# Mutating a minibinder against a bacterial small basic protein

Target, a bacterial small basic protein (possibly one domain of it): MGRNKKLRKRVAGLEEQITLHRAKIAHERMESAPDRQLLRKWAKDITVWEKQIARLKAKLPGKGEKK

Starting minibinder, 94 residues: QSMAELILKEFYVLLEGLVELLKEARELREKGEDAEETERKIASYADEIAFDYKLVEKRDPEEARKAKEKALEAVKRNSPDGKSYEKLKKAMNQ

Co-folded model of the target and the binder:
């Protein structure tokens, strides 16, 4: 598998993880007594993964950095 | 969708990523290249998988048991020195 294909697959996996985390956060917020520690953890996970996605995308051909 | 179903879906996405990282680490070491960054990602994925396992266990113990077996088997097959397998097993059992 080529390097760019591996990177795109990795990005897609991280994006799916973020989508699932957002769904879990939405579901937990509808509970009568939402777990605030869990919500904080899930929000932090998303932030970490968004940074990873940005770093991986910078290695791909095309626009790397916004002006 | 139930919370358990959402967590399990993420669990299996994470497991797929962990297996890919394990293969990457093996490739780097066979080439004599530094795998330290990849190993750190492996540890992070293992911790997140174990965290999800514990959440599912509270909600649907039978599905959690099946997921644990699948994860340990997949990691064992991709952990020739056994370190990643033992780390995941320990994390899931704590």
């Amino acid at each position: 598998m080529g390097r760019n294909k591996k990177l795109r697959k990795r990005v897609a996996g991280l994006e799916e993880q973020i989508t699932l985390h957002r769904a879990k956060i939405a579901h937990e917020r509808m509970e009568s007594a939402p777990d605030r520690q869990l919500l904080r953890k899930w929000a932090k996970d998303i932030t970490v993964w968004e940074k990873q996605i940005a770093r991986l995308k910078a290695k791909l051909p095309g626009k790397g950095e916004k002006k | 969708q139930s919370m358990a179903e959402l967590i399990l879906k993420e669990f299996y996405v994470l497991l797929e990523g962990l297996v890919e990282l394990l293969k990457e680490a093996r490739e780097l070491r066979e080439k004599g290249e530094d795998a330290e960054e990849t190993e750190r990602k492996i540890a992070s994925y293992a911790d997140e998988i174990a965290f999800d396992y514990k959440l599912v266990e509270k909600r649907d113990p039978e599905e959690a048991r099946k997921a644990k077996e699948k994860a340990l088997e997949a990691v064992k097959r991709n952990s020739p020195d056994g370190k990643s397998y033992e780390k995941l097993k320990k994390a899931m059992n704590q």

The site lies on the target's helices and mixes positive side chains, such as K6, K24 and K41, with nonpolar ones, such as L20, A23 and W42. The binder's first helix runs along target residues K6 to E28, while its second helix meets the area around target K41.

All structures and affinity changes here are computed predictions, not measurements. Each mutant is compared with the parent sequence, meaning the best design up to that point. Mutations are always in the binder, and target residues are labelled as such.

## L6V

What happens when leucine 6 becomes valine? The mutant is expected to reduce affinity. On the first helix, L6 rests against target A23, K24 and H27, and the shorter valine no longer reaches that histidine. New contacts from Q1 to target H27 and from I7 to target K24 apparently do not compensate. The parent sequence keeps L6.

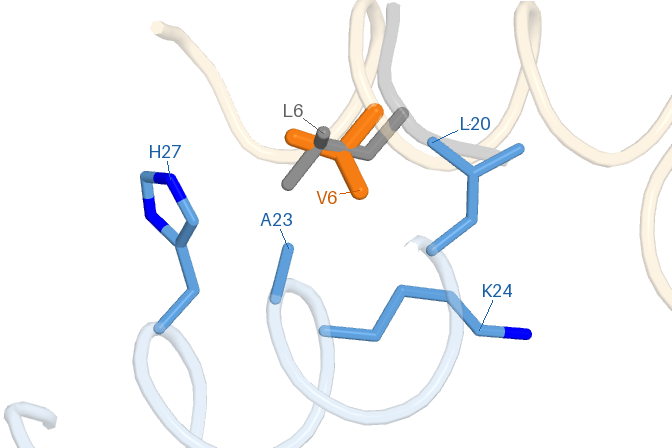
L6V beside target L20, A23, K24 and H27, with the old side chain in gray, the new one in orange and target residues in blue. Throughout, dashed lines are the polar contacts of just the one model drawn; the description keeps to bonds found in a majority of the models.

## S2K and M3Y

How do S2K and M3Y fare together? A large loss of affinity is predicted. S2, in a loop, only grazes target H27, but M3 nestles among target K24, H27, E28 and W42. The mutant cannot be placed reliably on the target. A rigid tyrosine may fit poorly where flexible methionine sits, or the basic target may repel the added lysine. Neither is kept.

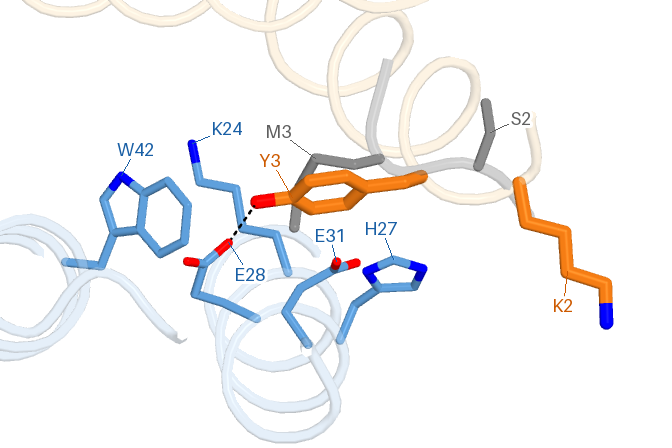
M3Y and S2K with target K24, H27, E28, E31 and W42.

## E10Y and E16D

What about E10Y with E16D? This pair is expected to reduce affinity sharply and is dropped. E10 lies against target L20, hydrogen-bonds to target H21 and forms a salt bridge with target K24, whereas binder E16 just brushes target K9. Losing E10 seems the likelier cause, though the mutations are not separated and the mutant's binding arrangement is uncertain.

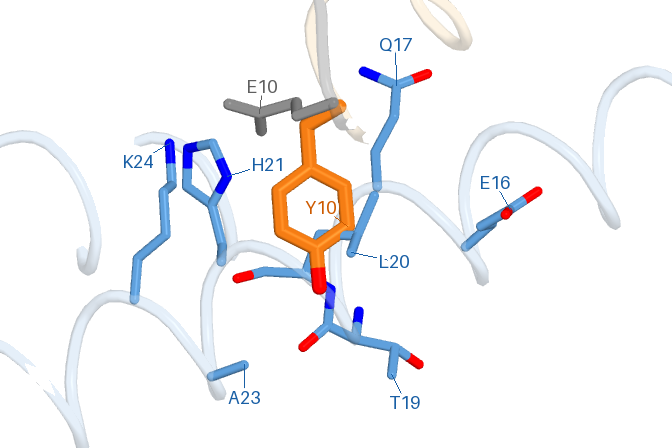
E10Y laid onto the parent's pose, near target L20, H21 and K24.

## F51D

What does aspartate do in place of phenylalanine 51? Predicted affinity falls, so F51 stays. From the second helix, its ring leans on target L38 and K41, and no dependable complex emerges without it. The mutation removes nonpolar surface and puts a negative charge near binder E48, and either could be costly in this parent sequence.

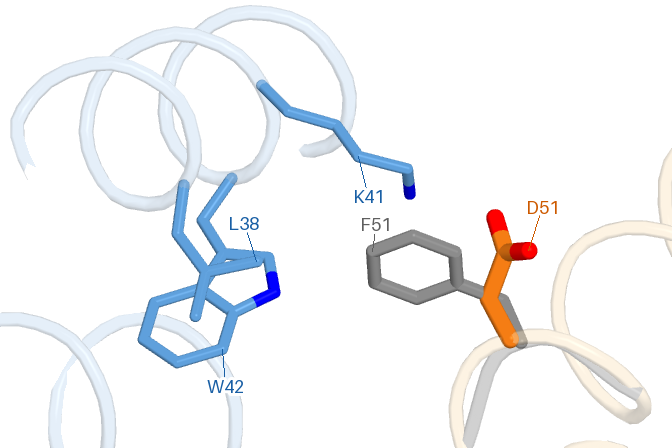
F51D with target L38, K41 and W42.

## M3I, Y45I and E48N

How does the binder respond to M3I, Y45I and E48N? The combination is expected to reduce affinity greatly and is set aside. It alters M3's packing around target W42, Y45's light contact with target R10, L14 and Q17, and E48's salt bridge to target K41. With no trustworthy model of the new interface, the loss cannot be assigned to any one mutation.

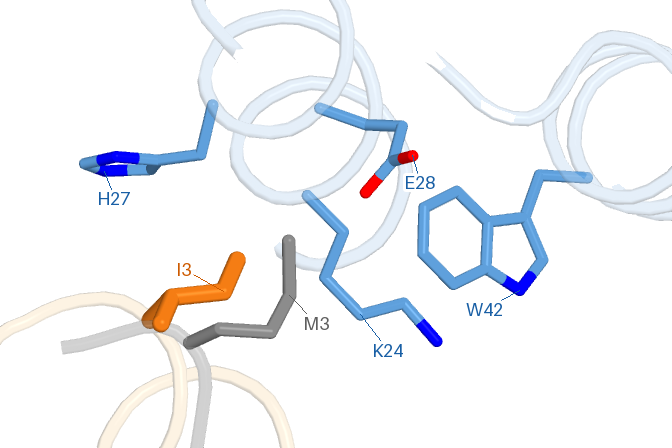
M3I with target K24, H27, E28 and W42.

## S2A and E27R

What follows from S2A plus E27R? Computed affinity drops steeply, and the parent sequence stands. S2 hardly meets target H27, but E27 forms a salt bridge with target K6. Arginine would turn that attraction into repulsion, a plausible explanation, although the mutant's position on the target is unresolved.

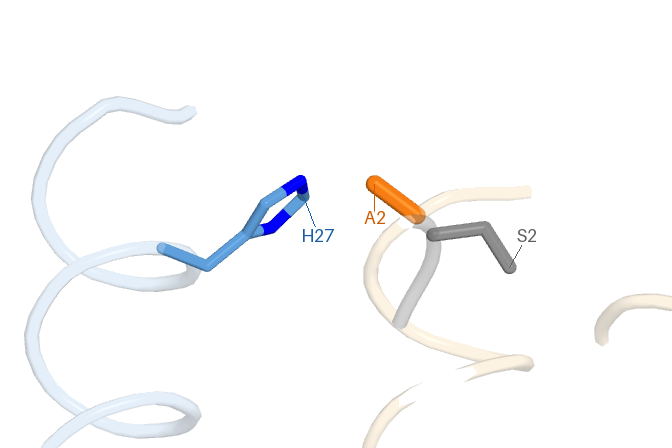
S2A beside target H27.

## G17N and E39D

What do G17N and E39D bring? They are expected to enhance affinity. Glycine 17 has no lasting contact, whereas asparagine settles against target G13 and hydrogen-bonds to its backbone and to target Q17. Having no side chain, the target's glycine leaves its backbone accessible to an amide.

Elsewhere, Y45 gains a hydrogen bond to target Q17, L21 meets target R10, and V13 trades target Q17 for target L20. Position 39 makes no steady contact before or after, so N17 is the probable contributor, though it is not tested alone. Both mutations enter the parent sequence.

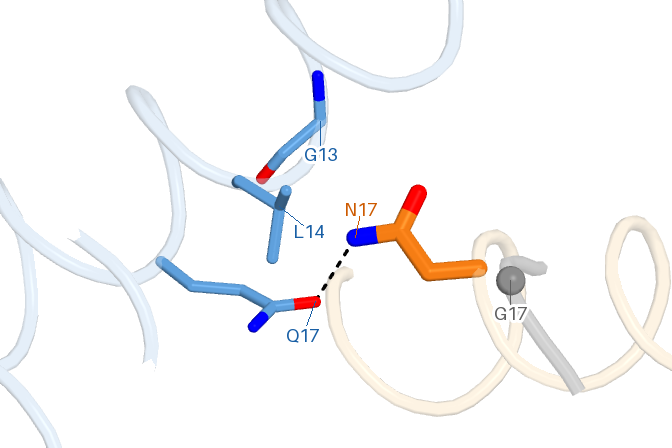
G17N with target G13, L14 and Q17.

## L6H, L21Q and Y45R

Where do L6H, L21Q and Y45R lead? To much weaker predicted affinity, so none is retained. In the parent, L6 contacts target A23, K24 and H27, L21 lies against target R10, and Y45 hydrogen-bonds to target Q17. The mutant has no convincing bound arrangement. Polar replacements may spoil the leucines' packing, and arginine adds positive charge opposite a basic surface.

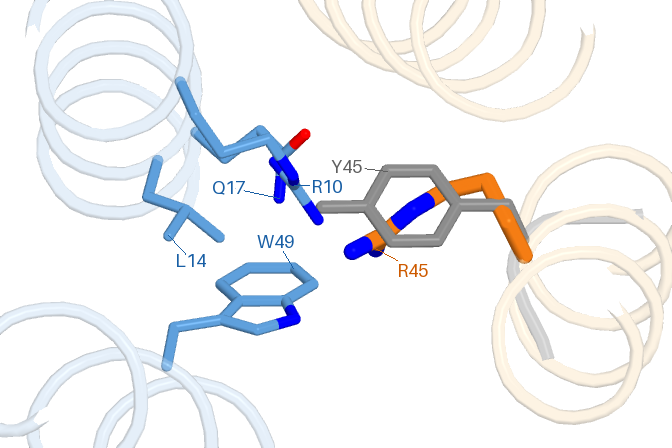
Y45R laid onto the parent's pose, with target R10, L14, Q17 and W49.

## E27R, Y45E and L55F

What is the effect of E27R, Y45E and L55F? This mutant is expected to reduce affinity severely and is discarded. It replaces E27, the partner of target K6, and Y45, the partner of target Q17, and enlarges L55, which only skims target L38 and W42. Its placement is uncertain. Both mutants containing E27R fare badly, which casts suspicion on the charge reversal without isolating it.

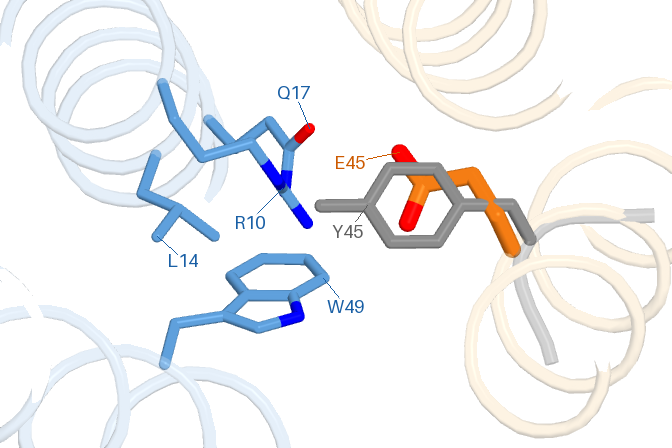
Y45E laid onto the parent's pose, with target R10, L14, Q17 and W49.

## K9N

What if the binder's lysine 9 becomes asparagine? Expected affinity is far lower, and K9 stays. This lysine rests on target L20, and without it the complex cannot be modelled reliably. Its long hydrocarbon stem probably supplies packing that short, polar asparagine cannot. Asparagine is also less favorable in a helix.

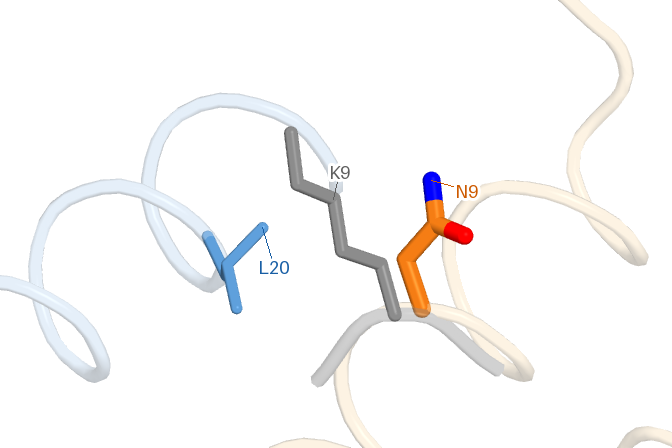
K9N beside target L20.

## E48N

How does E48N behave alone? It is expected to enhance affinity greatly. E48 forms a salt bridge with target K41 but also sits near the negative charge of target D45. Neutral asparagine holds target K41 through a hydrogen bond and presumably relieves the repulsion, so a salt bridge is best judged together with its neighbors. E48N joins the parent sequence, despite having appeared earlier in an unfavorable combination.

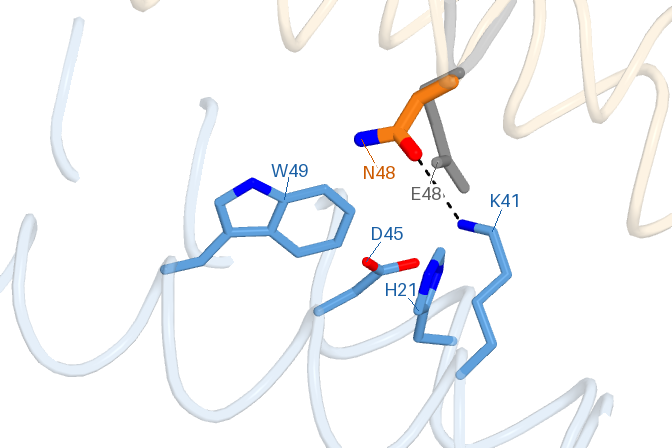
E48N with target H21, K41, D45 and W49.

## E24T

What does threonine do in place of glutamate 24? It causes a large fall in predicted affinity. In the current parent, E24 forms a salt bridge with target R10, while threonine makes no lasting contact. It likely lacks both the reach and the charge needed here, and E24 is retained.

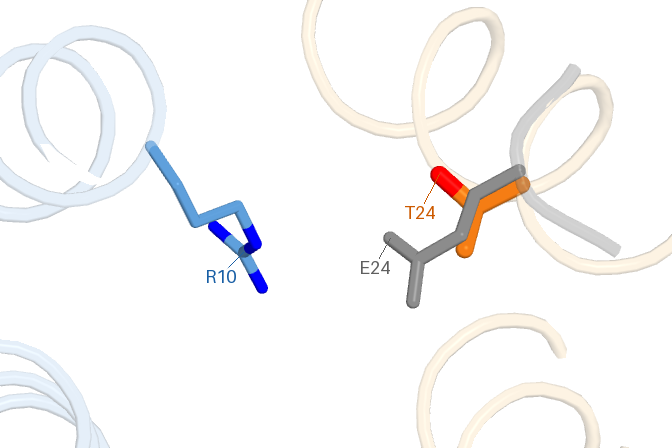
E24T beside target R10.

## N17K, E24Q and E37I

How do N17K, E24Q and E37I act together? They are expected to reduce affinity substantially and are not adopted. N17's hydrogen bonds to target G13 and Q17 and E24's salt bridge to target R10 are both at stake, while E37 scarcely reaches target R55. The first two mutations are the natural suspects, but there is no reliable mutant complex to confirm this.

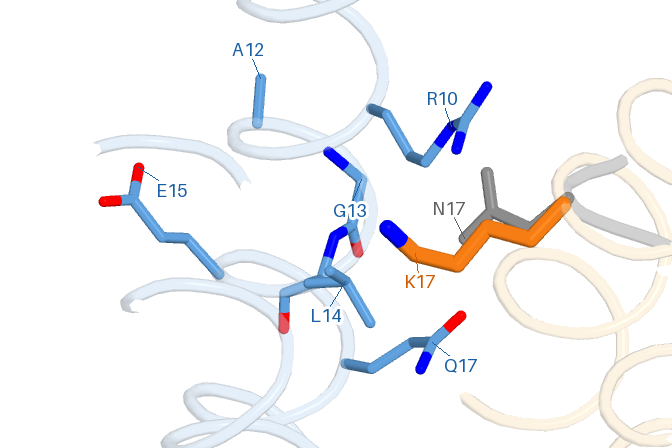
N17K laid onto the parent's pose, near target R10, G13 and Q17.

## M3I

What does M3I do by itself? Modelled affinity decreases, so methionine remains. Isoleucine still touches target K24 and H27 but loses methionine's contacts with target E28 and W42. A longer, unbranched side chain seems better able to span this patch.

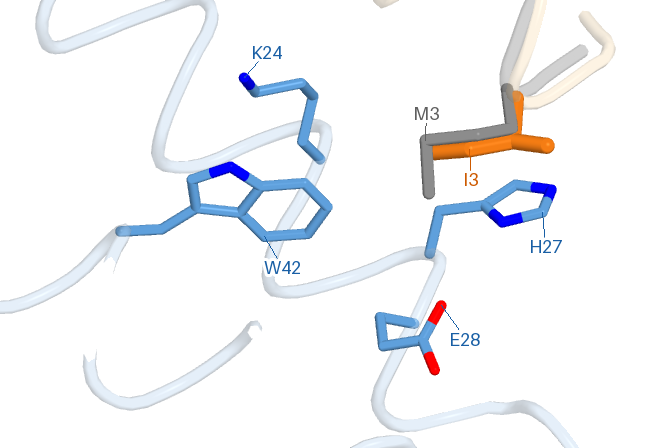
M3I with target K24, H27, E28 and W42.

## L6V, L18A and F51D

What comes of combining L6V, L18A and F51D? The mutant is expected to enhance affinity and becomes the parent sequence. D51 exchanges the ring's packing on target L38 and K41 for a salt bridge with that lysine. V6 keeps only target A23, and position 18 has no steady contact either way.

Elsewhere, Q1 gains a backbone hydrogen bond to target H27, I7 meets target K24, and E10 bonds to the backbone of target H21. M3 loses target E28, and E20 loses its salt bridge to target K9.

L6V and F51D each lower predicted affinity in the starting design, so context matters. Perhaps D51 becomes useful once E48 is neutralized and no longer competes for target K41. L18A could also contribute, and no single mutation can take the credit.

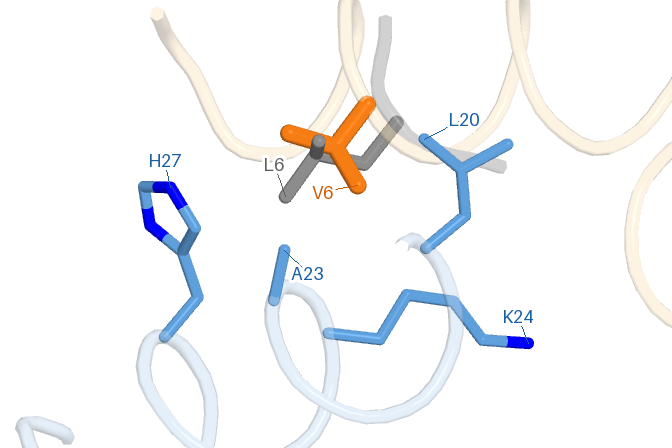
L6V with target L20, A23, K24 and H27.

## E27D and L55A

What happens with the shorter side chains of E27D and L55A? Expected affinity is about the same, and the parent sequence is kept. The salt bridge from E27 to target K6 fades to a glancing touch, and position 55 loses its faint contact with target W42. E20 regains its salt bridge to target K9, which may offset these losses.

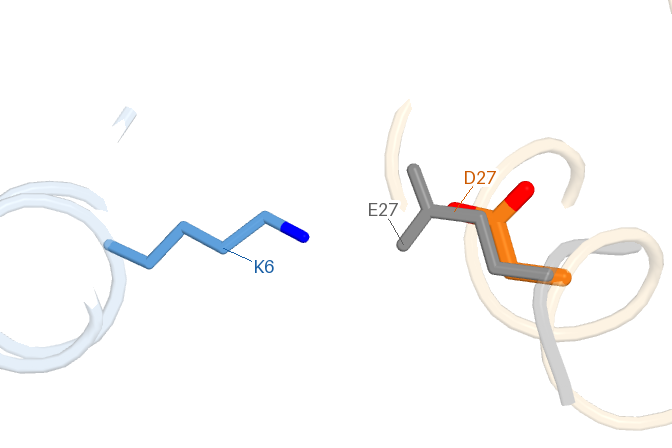
E27D beside target K6.

## Q1T

How does threonine compare with glutamine at position 1? Predicted affinity hardly moves, so Q1 stays. Both residues hydrogen-bond to target H27 through their backbone, which probably explains why the swap matters so little.

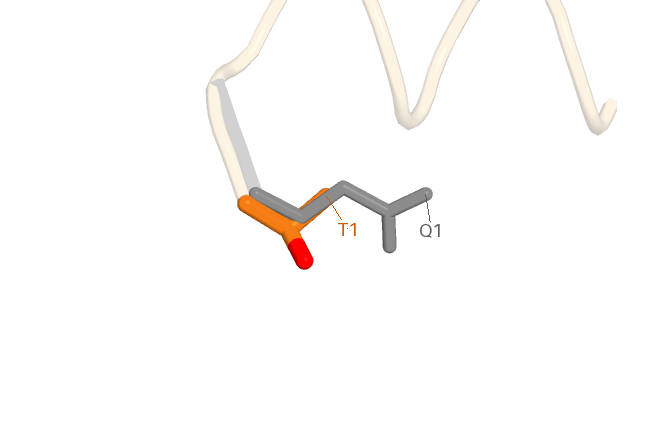
Q1T, with no target residue close enough to be drawn.

## D52E

What results from lengthening aspartate 52 to glutamate? Affinity is expected to stay roughly level, and D52 is kept. Either acid forms a salt bridge with target K24, and glutamate also lies against it. Gains nearby, including V6 against target L20, may be balanced by losses such as N48's hydrogen bond to target K41.

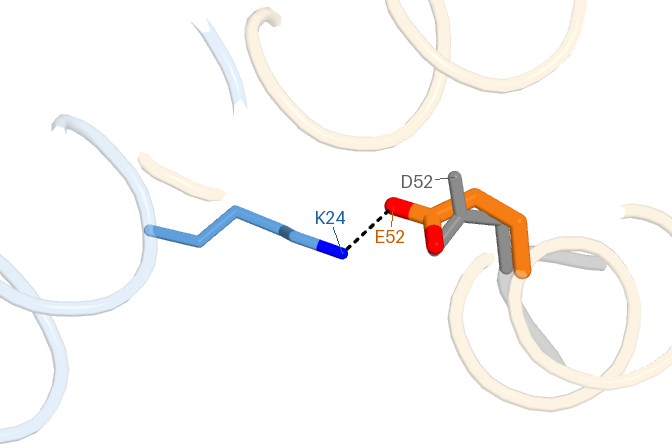
D52E beside target K24.

## E27W and Y45H

What do E27W and Y45H do as a pair? They leave computed affinity essentially unchanged and are not carried forward. Tryptophan gives up the salt bridge to target K6, while histidine preserves tyrosine's hydrogen bond to target Q17 without its packing. The contacts do not explain why these losses cost so little, but the salt bridge appears dispensable in this mutant.

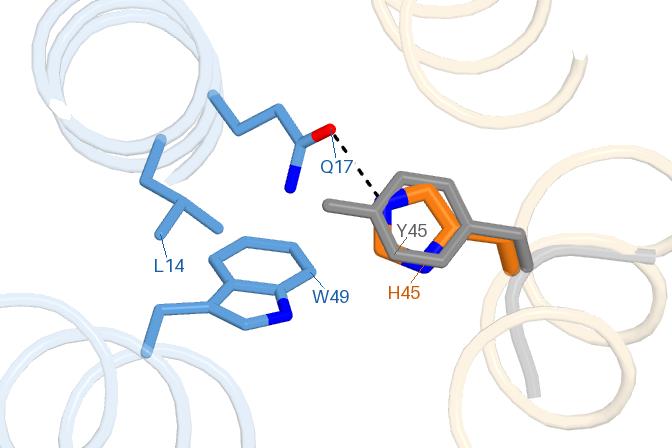
Y45H with target L14, Q17 and W49.

## The resulting design

The best design overall carries L6V, G17N, L18A, E39D, E48N and F51D, which together are expected to enhance affinity greatly over the start. Its interface is predicted with confidence.

Final sequence: QSMAEVILKEFYVLLENAVELLKEARELREKGEDAEETDRKIASYADNIADDYKLVEKRDPEEARKAKEKALEAVKRNSPDGKSYEKLKKAMNQ

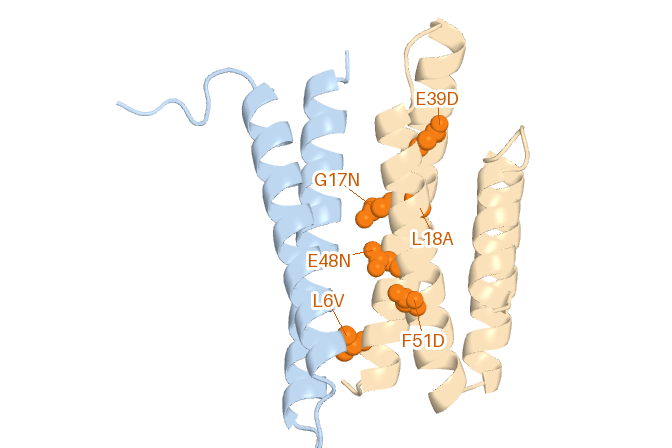
The final complex, with the target in pale blue, the binder in pale orange and side chains that differ from the start as orange spheres.

## What this target wants from a binder

On the binder's first helix, the predictions favor long, flexible side chains for packing: methionine at 3, reaching target W42, and lysine at 9, against target L20. They favor glutamates at 10 and 24, facing target K24 and R10 respectively, and a small amide at 17 for hydrogen bonds to target G13 and Q17.

On the second helix, they favor a hydrogen-bonding ring at 45, tyrosine or possibly histidine, and an acid of either length at 52. The clearest single gain is neutral asparagine at 48, which engages target K41 without placing a negative charge beside target D45. Aspartate at 51 and valine at 6 are favored only in the later combination, while positions 1, 27 and 55 tolerate some substitutions.

The predictions argue against isoleucine at 3, asparagine at 9, threonine at 24 and glutamate at 48. Less directly, since these appear only in combinations, they discourage tyrosine at 3 or 10 and positive charges at 17, 27 or 45. Acidic side chains generally suit this basic target, provided they meet its lysines and arginines while staying clear of target D45.